# Changes at the interface between a nanobody and a Jiella cupredoxin domain protein

The nanobody covers a patch of loops and adjoining strands on its target, a cupredoxin domain-containing protein from Jiella. This surface presents a tyrosine next to a glutamate, together with several small or nonpolar residues. All structures and changes in binding described here are computational predictions, not experimental observations.

Target sequence: MASLSPAAFFRTALFTAACLAEFAVSPVSSAAAADVPTFEMTLKDHVFTPSEIEVPANQRFQIKLTNEDATPDEFDSHDLRVEKVVGGGQTGIIRIQPLVPGRYMFMGEYHAATARGVVTAK

Starting nanobody sequence: QVQLVESGGGLVQAGGSLRLSCVVSGSILGVIIAGWYRQAPGKQRELVAAIYDIGWIFYVDSVKGRFTISKDNAKKTVYLQMNSLKPEDTADYFCNLEFRGRPPYSVWGQGTQVTVSS

Predicted starting complex, target first:
């Protein structure tokens, strides 16, 4: 009885199971990362615009900082516990942990005399 | 006290080269920016090149490809290599160090004159 060995048929079934790797390439519902509130900010002429933002308290948020100056700066805040360098002409994402209600100061470390601002959490 | 002494300026023909040196006496702890500025008569002082403590380097557009800033921390020296010099590069060149602080603290050298003849 010349049977295709179970291994040969199983190899064909594994080829069908490799086509069932299409199940593995089906859209796997990645757990959606929680969308965080995003606040746009621009650094130009060593000034943040807006220099004050109001954010929801007790939830994560982020700042999308676009540096329009030719020189780098560092979004620096002891209050927010973040330091993020954004190169000249670059955009950076600054991720911030949930804040209790209050006022949180930040600055551009390389131009701290003019690049300043406040995050108010309510 | 931190003091900066520039050297290497002088008179050079257009197309020539000069290398400026800035020797730092005192501590360089806390430096966040080391830079070269220049000032031509009747003009505002302008930033020419800078090295940031994170390794980022800036050049003003008019010198890109011609000037190179570098440093040697062991010698506490900041350099500006100036190639393909043009008459418009004629200026007094100043070394600057900025130190971390609230507010930041700057120290300046006395300057070295660069004159580029046509």
């Amino acid at each position: 009885m010349a049977s295709l060995s179970p291994a040969a048929f199983f190899r064909t079934a594994l080829f069908t199971a490799a086509c069932l790797a299409e199940f593995a390439v089906s859209p796997v519902s990645s757990a959606a990362a929680a969308d965080v509130p995003t606040f746009e900010m621009t650094l130009k002429d060593h000034v943040f615009t807006p220099s004050e933002i109001e954010v929801p308290a007790n939830q994560r948020f982020q700042i999308k900082l676009t540096n329009e100056d030719a020189t780098p700066d560092e979004f620096d805040s002891h209050d927010l516990r973040v330091e993020k360098v954004v190169g000249g002409g670059q955009t950076g994402i600054i991720r911030i942990q949930p804040l209790v209600p209050g006022r949180y100061m930040f600055m551009g470390e390389y131009h701290a005399a003019t690049a300043r601002g406040v995050v108010t959490a309510k | 006290q931190v003091q900066l002494v520039e050297s290497g300026g002088g008179l050079v023909q257009a197309g020539g080269s000069l290398r400026l040196s800035c020797v730092v006496s005192g501590s360089i702890l806390g430096v966040i920016i080391a830079g070269w500025y220049r000032q031509a008569p009747g003009k505002q002082r302008e930033l020419v090149a800078a090295i940031y403590d994170i390794g980022w380097i800036f050049y003003v557009d008019s010198v890109k490809g011609r000037f190179t800033i570098s440093k040697d921390n062991a010698k506490k020296t900041v350099y500006l290599q100036m190639n393909s010099l043009k008459p418009e590069d004629t200026a007094d060149y100043f070394c600057n160090l900025e130190f971390r602080g609230r507010p930041p603290y700057s120290v300046w050298g006395q300057g070295t004159q660069v004159t580029v003849s046509s």

Numbering runs sequentially along each chain, not by an antibody scheme. At the start, binder residues I32, I33, Y52 and D53 surround target Y110. The binder's CDR2 loop also covers target T71, P72, V85 and G87, while its CDR3 reaches target E109 and A112. Each variant is built on, and compared with, the baseline, meaning the best design so far.

## 1. I33V

Binder I33, in CDR1, rests against target Y110, and valine shortens it by one carbon. The modelled interface improves, and I33V enters the baseline. V33 still touches Y110, but the binder shifts and its neighbouring I32 gains a contact with target E109. Trimming the side chain may let CDR1 settle more comfortably against this target loop.

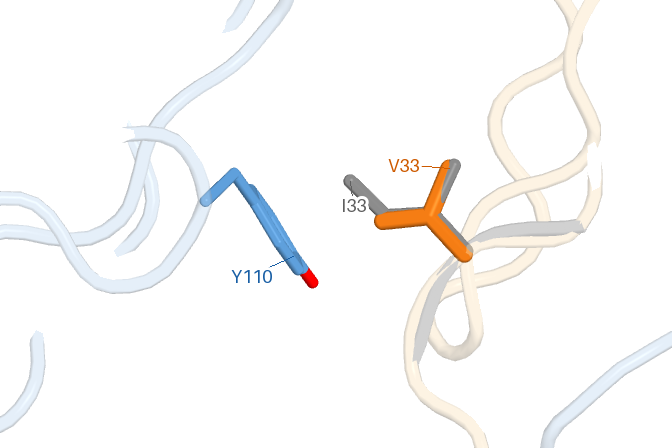
I33V beside target Y110, with the old binder laid onto the new pose, the old side chain in gray, the new one in orange and the target in blue. Dashes in these pictures mark polar contacts in a single prediction; some don't hold up in repeat predictions, and the text doesn't count them.

## 2. P103F

Phenylalanine replaces binder P103, a CDR3 residue with no stable target contact. The variant is far inferior by the score and is dropped. The binder can no longer be placed reliably on the target. Proline restricts the backbone, so it may shape CDR3 in a way that a bulky aromatic residue cannot.

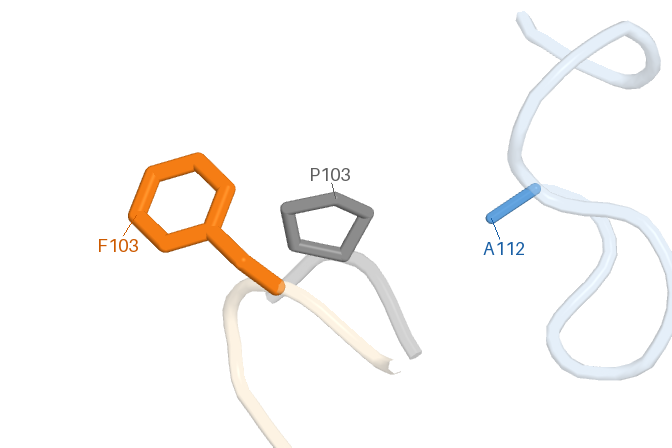
P103F laid onto the earlier design's pose, with target A112.

## 3. D53N

Binder D53, in CDR2, forms a hydrogen bond with target Y110. Asparagine keeps its approximate shape and removes its charge. The change is predicted to weaken binding greatly, so D53 stays. No dependable binding orientation emerges, which suggests that the amide is a poor substitute for the carboxylate in these surroundings.

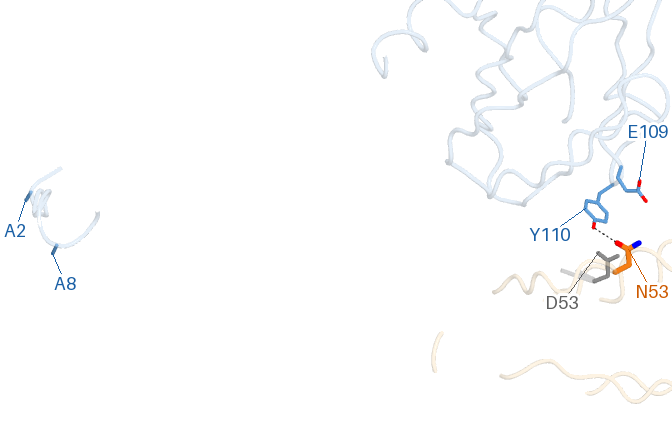
D53N with target A2, A8, E109 and Y110.

## 4. G55V

Binder G55 lies between I54 and W56 in CDR2 and has no persistent contact of its own. With valine there, the modelled interface deteriorates sharply, and the baseline is unchanged. The binder's placement becomes uncertain. Glycine may permit a turn that a branched residue would strain, displacing the contacting side chains on either side.

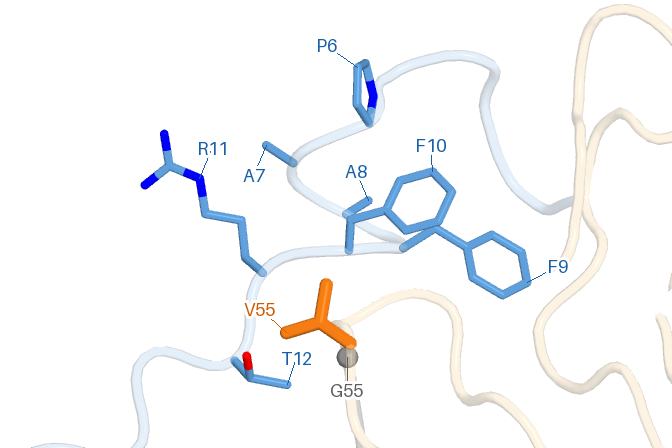
G55V laid onto the earlier design's pose, with target residues P6 through T12.

## 5. V33M

Binder V33, which touches target Y110, becomes the longer, more flexible methionine. This variant is superior by the score, and M33 is carried forward. The binder shifts again, and M33 makes no consistent target contact, so direct packing does not explain the gain. Since both valine and methionine improve on isoleucine, the benefit may lie in how side-chain shape seats CDR1, more than in size.

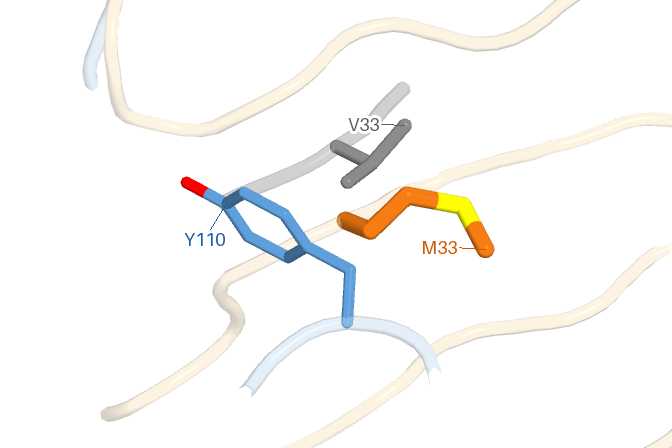
V33M with target Y110.

## 6. Y105K

Lysine replaces binder Y105, a CDR3 aromatic residue that does not regularly touch the target. Binding is predicted to weaken, and Y105 is retained. K105 makes no lasting contact either, but binder R102 gains a salt bridge with target D76 and loses its packing against target H78. The effect appears indirect, and the added salt bridge does not guarantee a better interface.

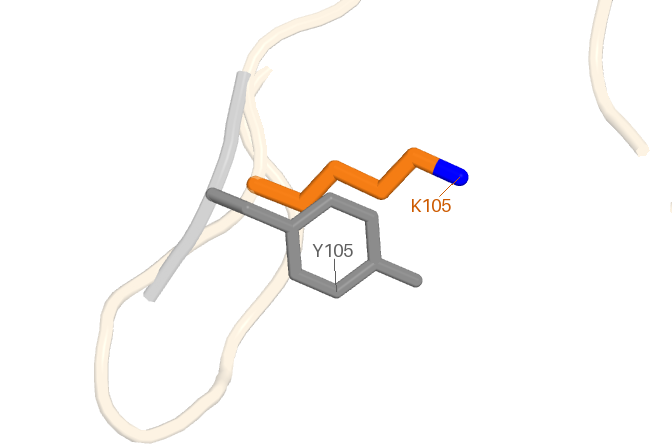
Y105K, with no target residue close enough to be drawn.

## 7. F58L/L97N

Binder F58, in CDR2, lies against target A70 and T71, whereas binder L97, in CDR3, has no stable target contact. The pair of changes is far inferior by the score, and neither is kept. The prediction does not settle on a bound arrangement. Losing the aromatic ring could cost packing, and a polar residue could unsettle the base of CDR3, but these effects cannot be separated.

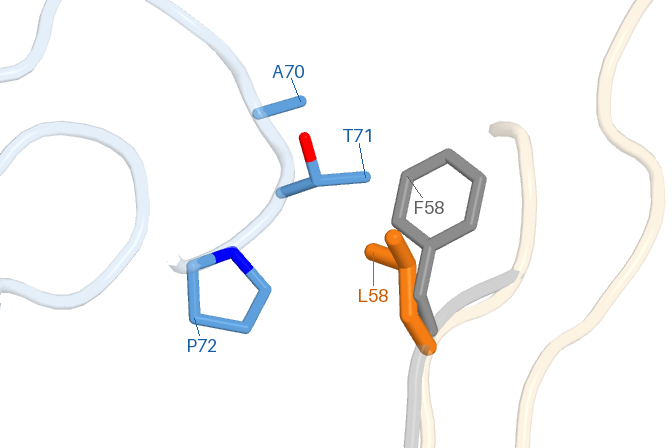
F58L laid onto the earlier design's pose, with target A70, T71 and P72.

## 8. I32M/P104V

This variant changes binder I32, which contacts target E109 and Y110 from CDR1, and binder P104, which contacts target M107, E109 and A112 from CDR3. The modelled interface deteriorates severely, leaving the baseline as it is. The complex is too uncertain for new contacts to be assigned. Either change could spoil the fit around E109, and neither can be blamed alone.

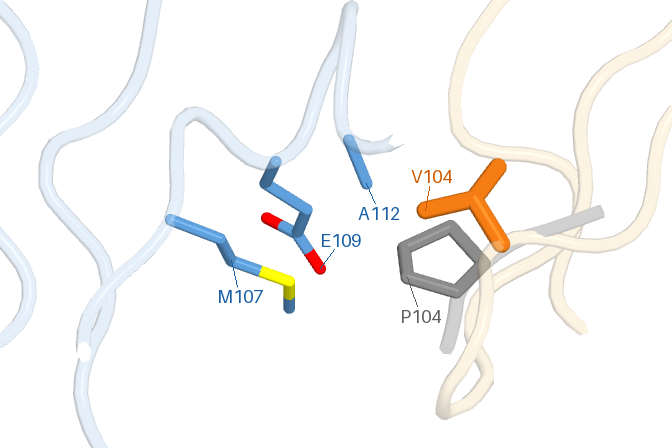
P104V laid onto the earlier design's pose, with target M107, E109 and A112.

## 9. P103F with M33 present

Binder P103, still without a regular target contact, again becomes phenylalanine, now in the baseline carrying M33. Binding is once more predicted to weaken greatly, and the proline stays. The binder again lacks a reliable position. The same result in both backgrounds supports a role for this proline in shaping the loop.

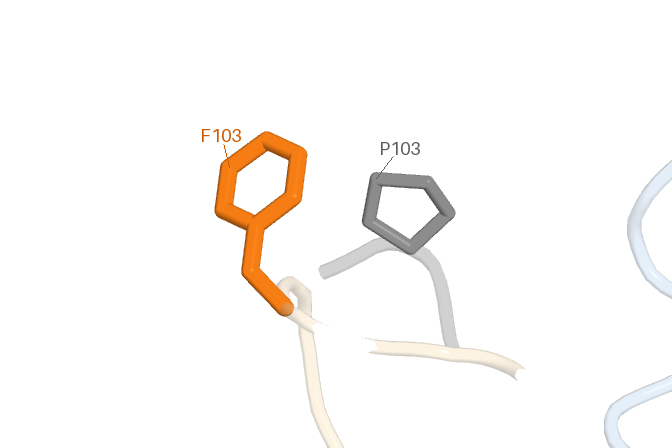
P103F laid onto the earlier design's pose, with no target residue near enough to show.

## 10. D53N with M33 present

Asparagine again replaces binder D53, which retains its hydrogen bond to target Y110 in this baseline. The variant is far inferior by the score and is set aside. N53 also bonds to Y110, although the binder shifts. Keeping that bond is therefore not sufficient, and the altered charge or position may account for the loss.

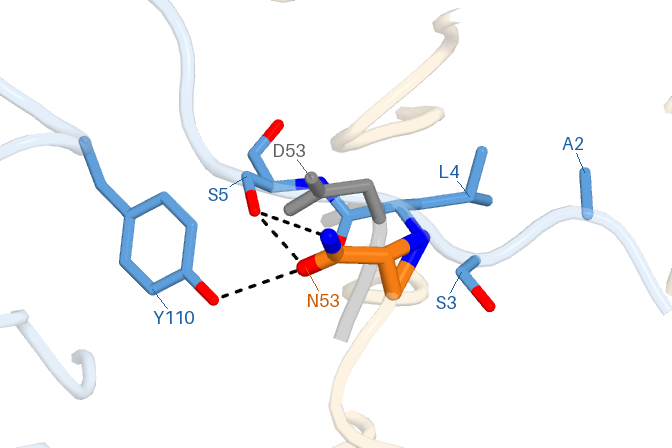
D53N with target A2, S3, L4, S5 and Y110.

## 11. P104K

Binder P104 nestles against target M107, E109 and A112, and lysine puts a long, positively charged side chain in its place. The modelled interface deteriorates greatly, so P104 remains. No trustworthy bound structure results, despite the nearby negative charge of E109. The compact proline ring probably offers a fit and rigidity that lysine lacks, a reading also consistent with the variant containing P104V.

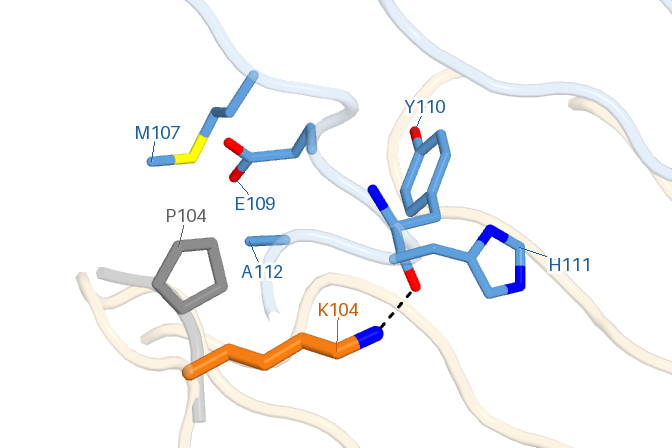
P104K with target M107, E109, Y110, H111 and A112.

## 12. R100G

Binder R100, in CDR3, forms a salt bridge with target E109, and glycine removes its side chain entirely. This is predicted to weaken binding severely and is not carried forward. The binder's orientation becomes undefined. Loss of the charge pair is the simplest explanation, although a more flexible CDR3 may contribute.

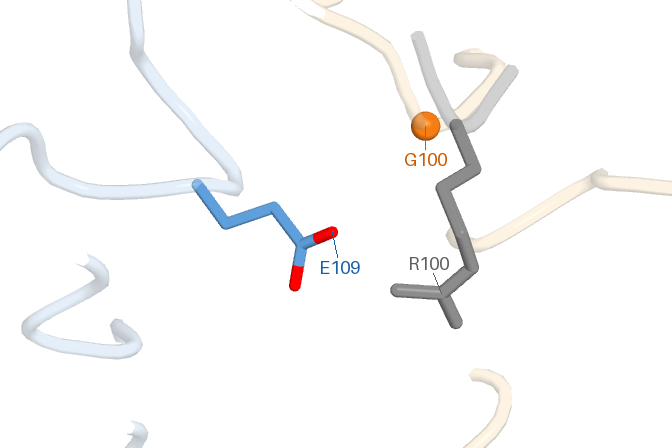
R100G laid onto the earlier design's pose, with target E109.

## 13. I54L

Binder I54, in CDR2, contacts target V85 and Y110. Leucine has the same size but branches farther from the backbone. By the score the variant is far inferior, and the baseline keeps I54. The binder moves, and L54 only grazes V85. This site appears to need a particular shape as well as a nonpolar side chain.

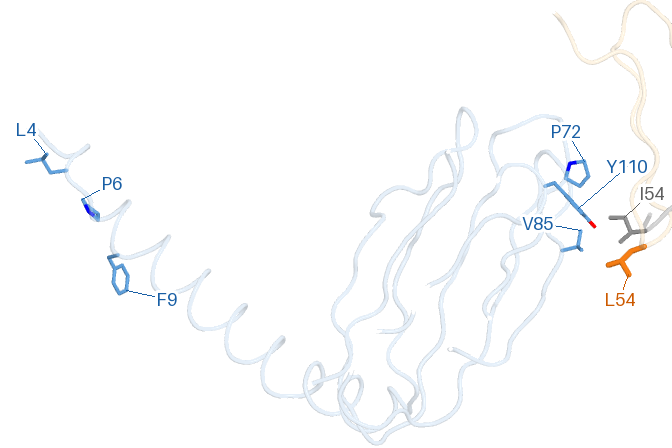
I54L with target L4, P6, F9, P72, V85 and Y110.

## 14. Y52L/R102S

Binder Y52, in CDR2, sits against target P72 and Y110, while binder R102, in CDR3, both touches and hydrogen-bonds to target H78. With the two changed together, the modelled interface deteriorates sharply, and both original residues stay. The binder cannot be positioned with confidence. Loss of the aromatic ring, of the H78 interaction or of both could be responsible.

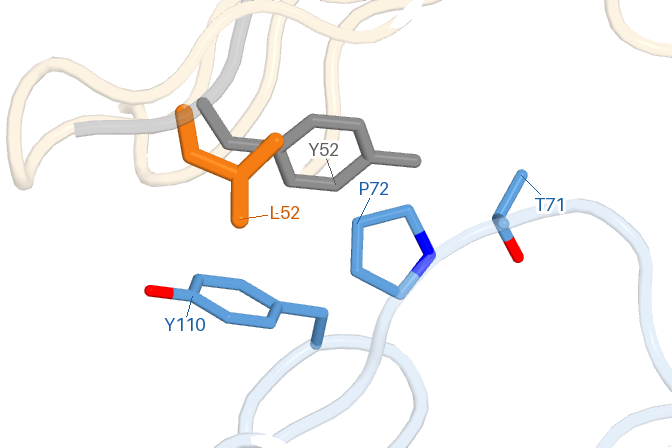
Y52L with target T71, P72 and Y110.

## 15. Y52R

Here binder Y52 alone changes, exchanging the ring that meets target P72 and Y110 for arginine. Binding is predicted to weaken greatly, and the variant is discarded. Again there is no well-defined complex. A flexible, charged side chain probably cannot reproduce the packing of tyrosine against these two rings, and the earlier leucine may share that shortcoming.

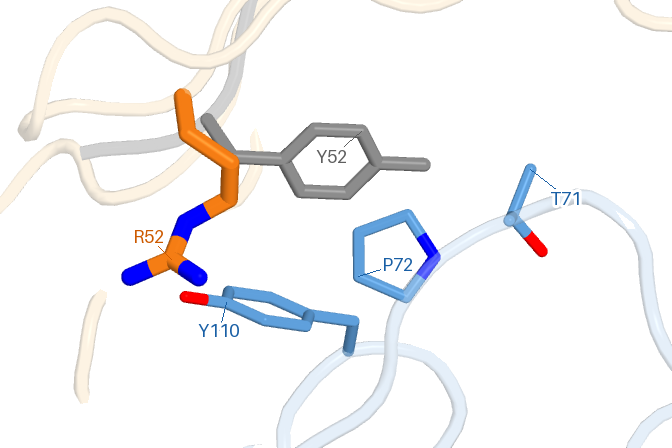
Y52R laid onto the earlier design's pose, with target T71, P72 and Y110.

## 16. D53N/E98L

Two acidic binder residues change together: D53, hydrogen-bonded to target Y110, and E98, which lies against the same tyrosine from CDR3. The modelled interface improves greatly, and both changes join the baseline. N53 keeps the hydrogen bond, and L98 keeps contact with Y110.

Variant 10 differs from this one only at position 98, so E98L accounts for the reversal when N53 is present. Leucine plausibly gives the tyrosine ring a better nonpolar partner and removes a negative charge near target E109. E98L is not tested alone, so it is unknown whether N53 helps here or is merely tolerated.

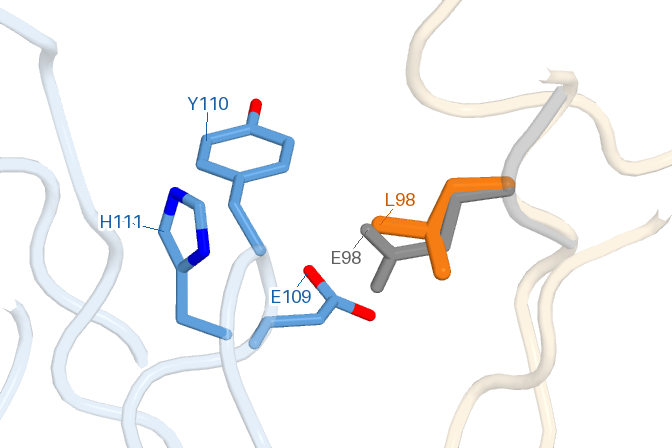
E98L with target E109, Y110 and H111.

## 17. L98I

Binder L98, in contact with target Y110, becomes its isomer isoleucine. The modelled interface is essentially unchanged, and the baseline keeps L98. I98 also rests against Y110. In contrast to position 54, this position seems to depend more on nonpolar character than on where the side chain branches.

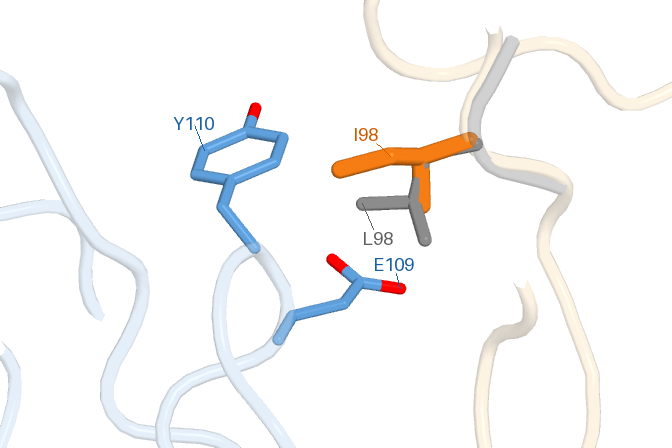
L98I with target E109 and Y110.

## The resulting design and what the target favors

The best design overall is variant 16, which carries I33M/D53N/E98L relative to the start. It is far superior to the starting nanobody by the score, and its interface is predicted with confidence.

Final nanobody sequence: QVQLVESGGGLVQAGGSLRLSCVVSGSILGVIMAGWYRQAPGKQRELVAAIYNIGWIFYVDSVKGRFTISKDNAKKTVYLQMNSLKPEDTADYFCNLLFRGRPPYSVWGQGTQVTVSS

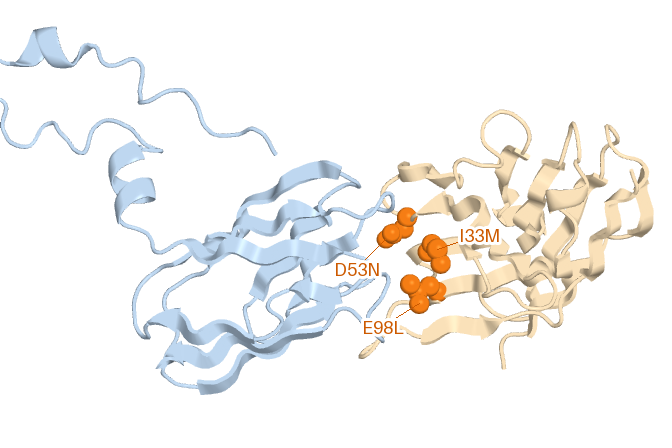
The whole final complex, with the target in pale blue, the binder in pale orange and the side chains that differ from the start as orange spheres.

The predictions favor a largely nonpolar enclosure around target Y110, formed by binder I32, an aromatic ring at 52 and leucine or isoleucine at 98. Binder position 53 adds a hydrogen bond to that tyrosine, with asparagine faring well only when 98 is nonpolar. Next to this cluster, target E109 is best met by the positive charge of binder R100, while the compact binder P104 fits against target M107, E109 and A112.

The rest of the modelled interface rests mainly on CDR2. Binder I54 fits target P72 and V85, and the aromatic binder residues W56 and F58 cover target A70, T71, P72 and G87, although neither ring is tested on its own. Residues without direct contacts matter too: the predictions prefer methionine at binder position 33, glycine at 55, proline at 103 and tyrosine at 105.

The predictions disfavor replacing the binder's G55, P103 or P104, giving up the ring at 52 or the arginine at 100, moving the branch at 54, and introducing lysine at 104 or 105. They also disfavor asparagine at 53 while glutamate remains at 98, so these two partners of target Y110 are best chosen together.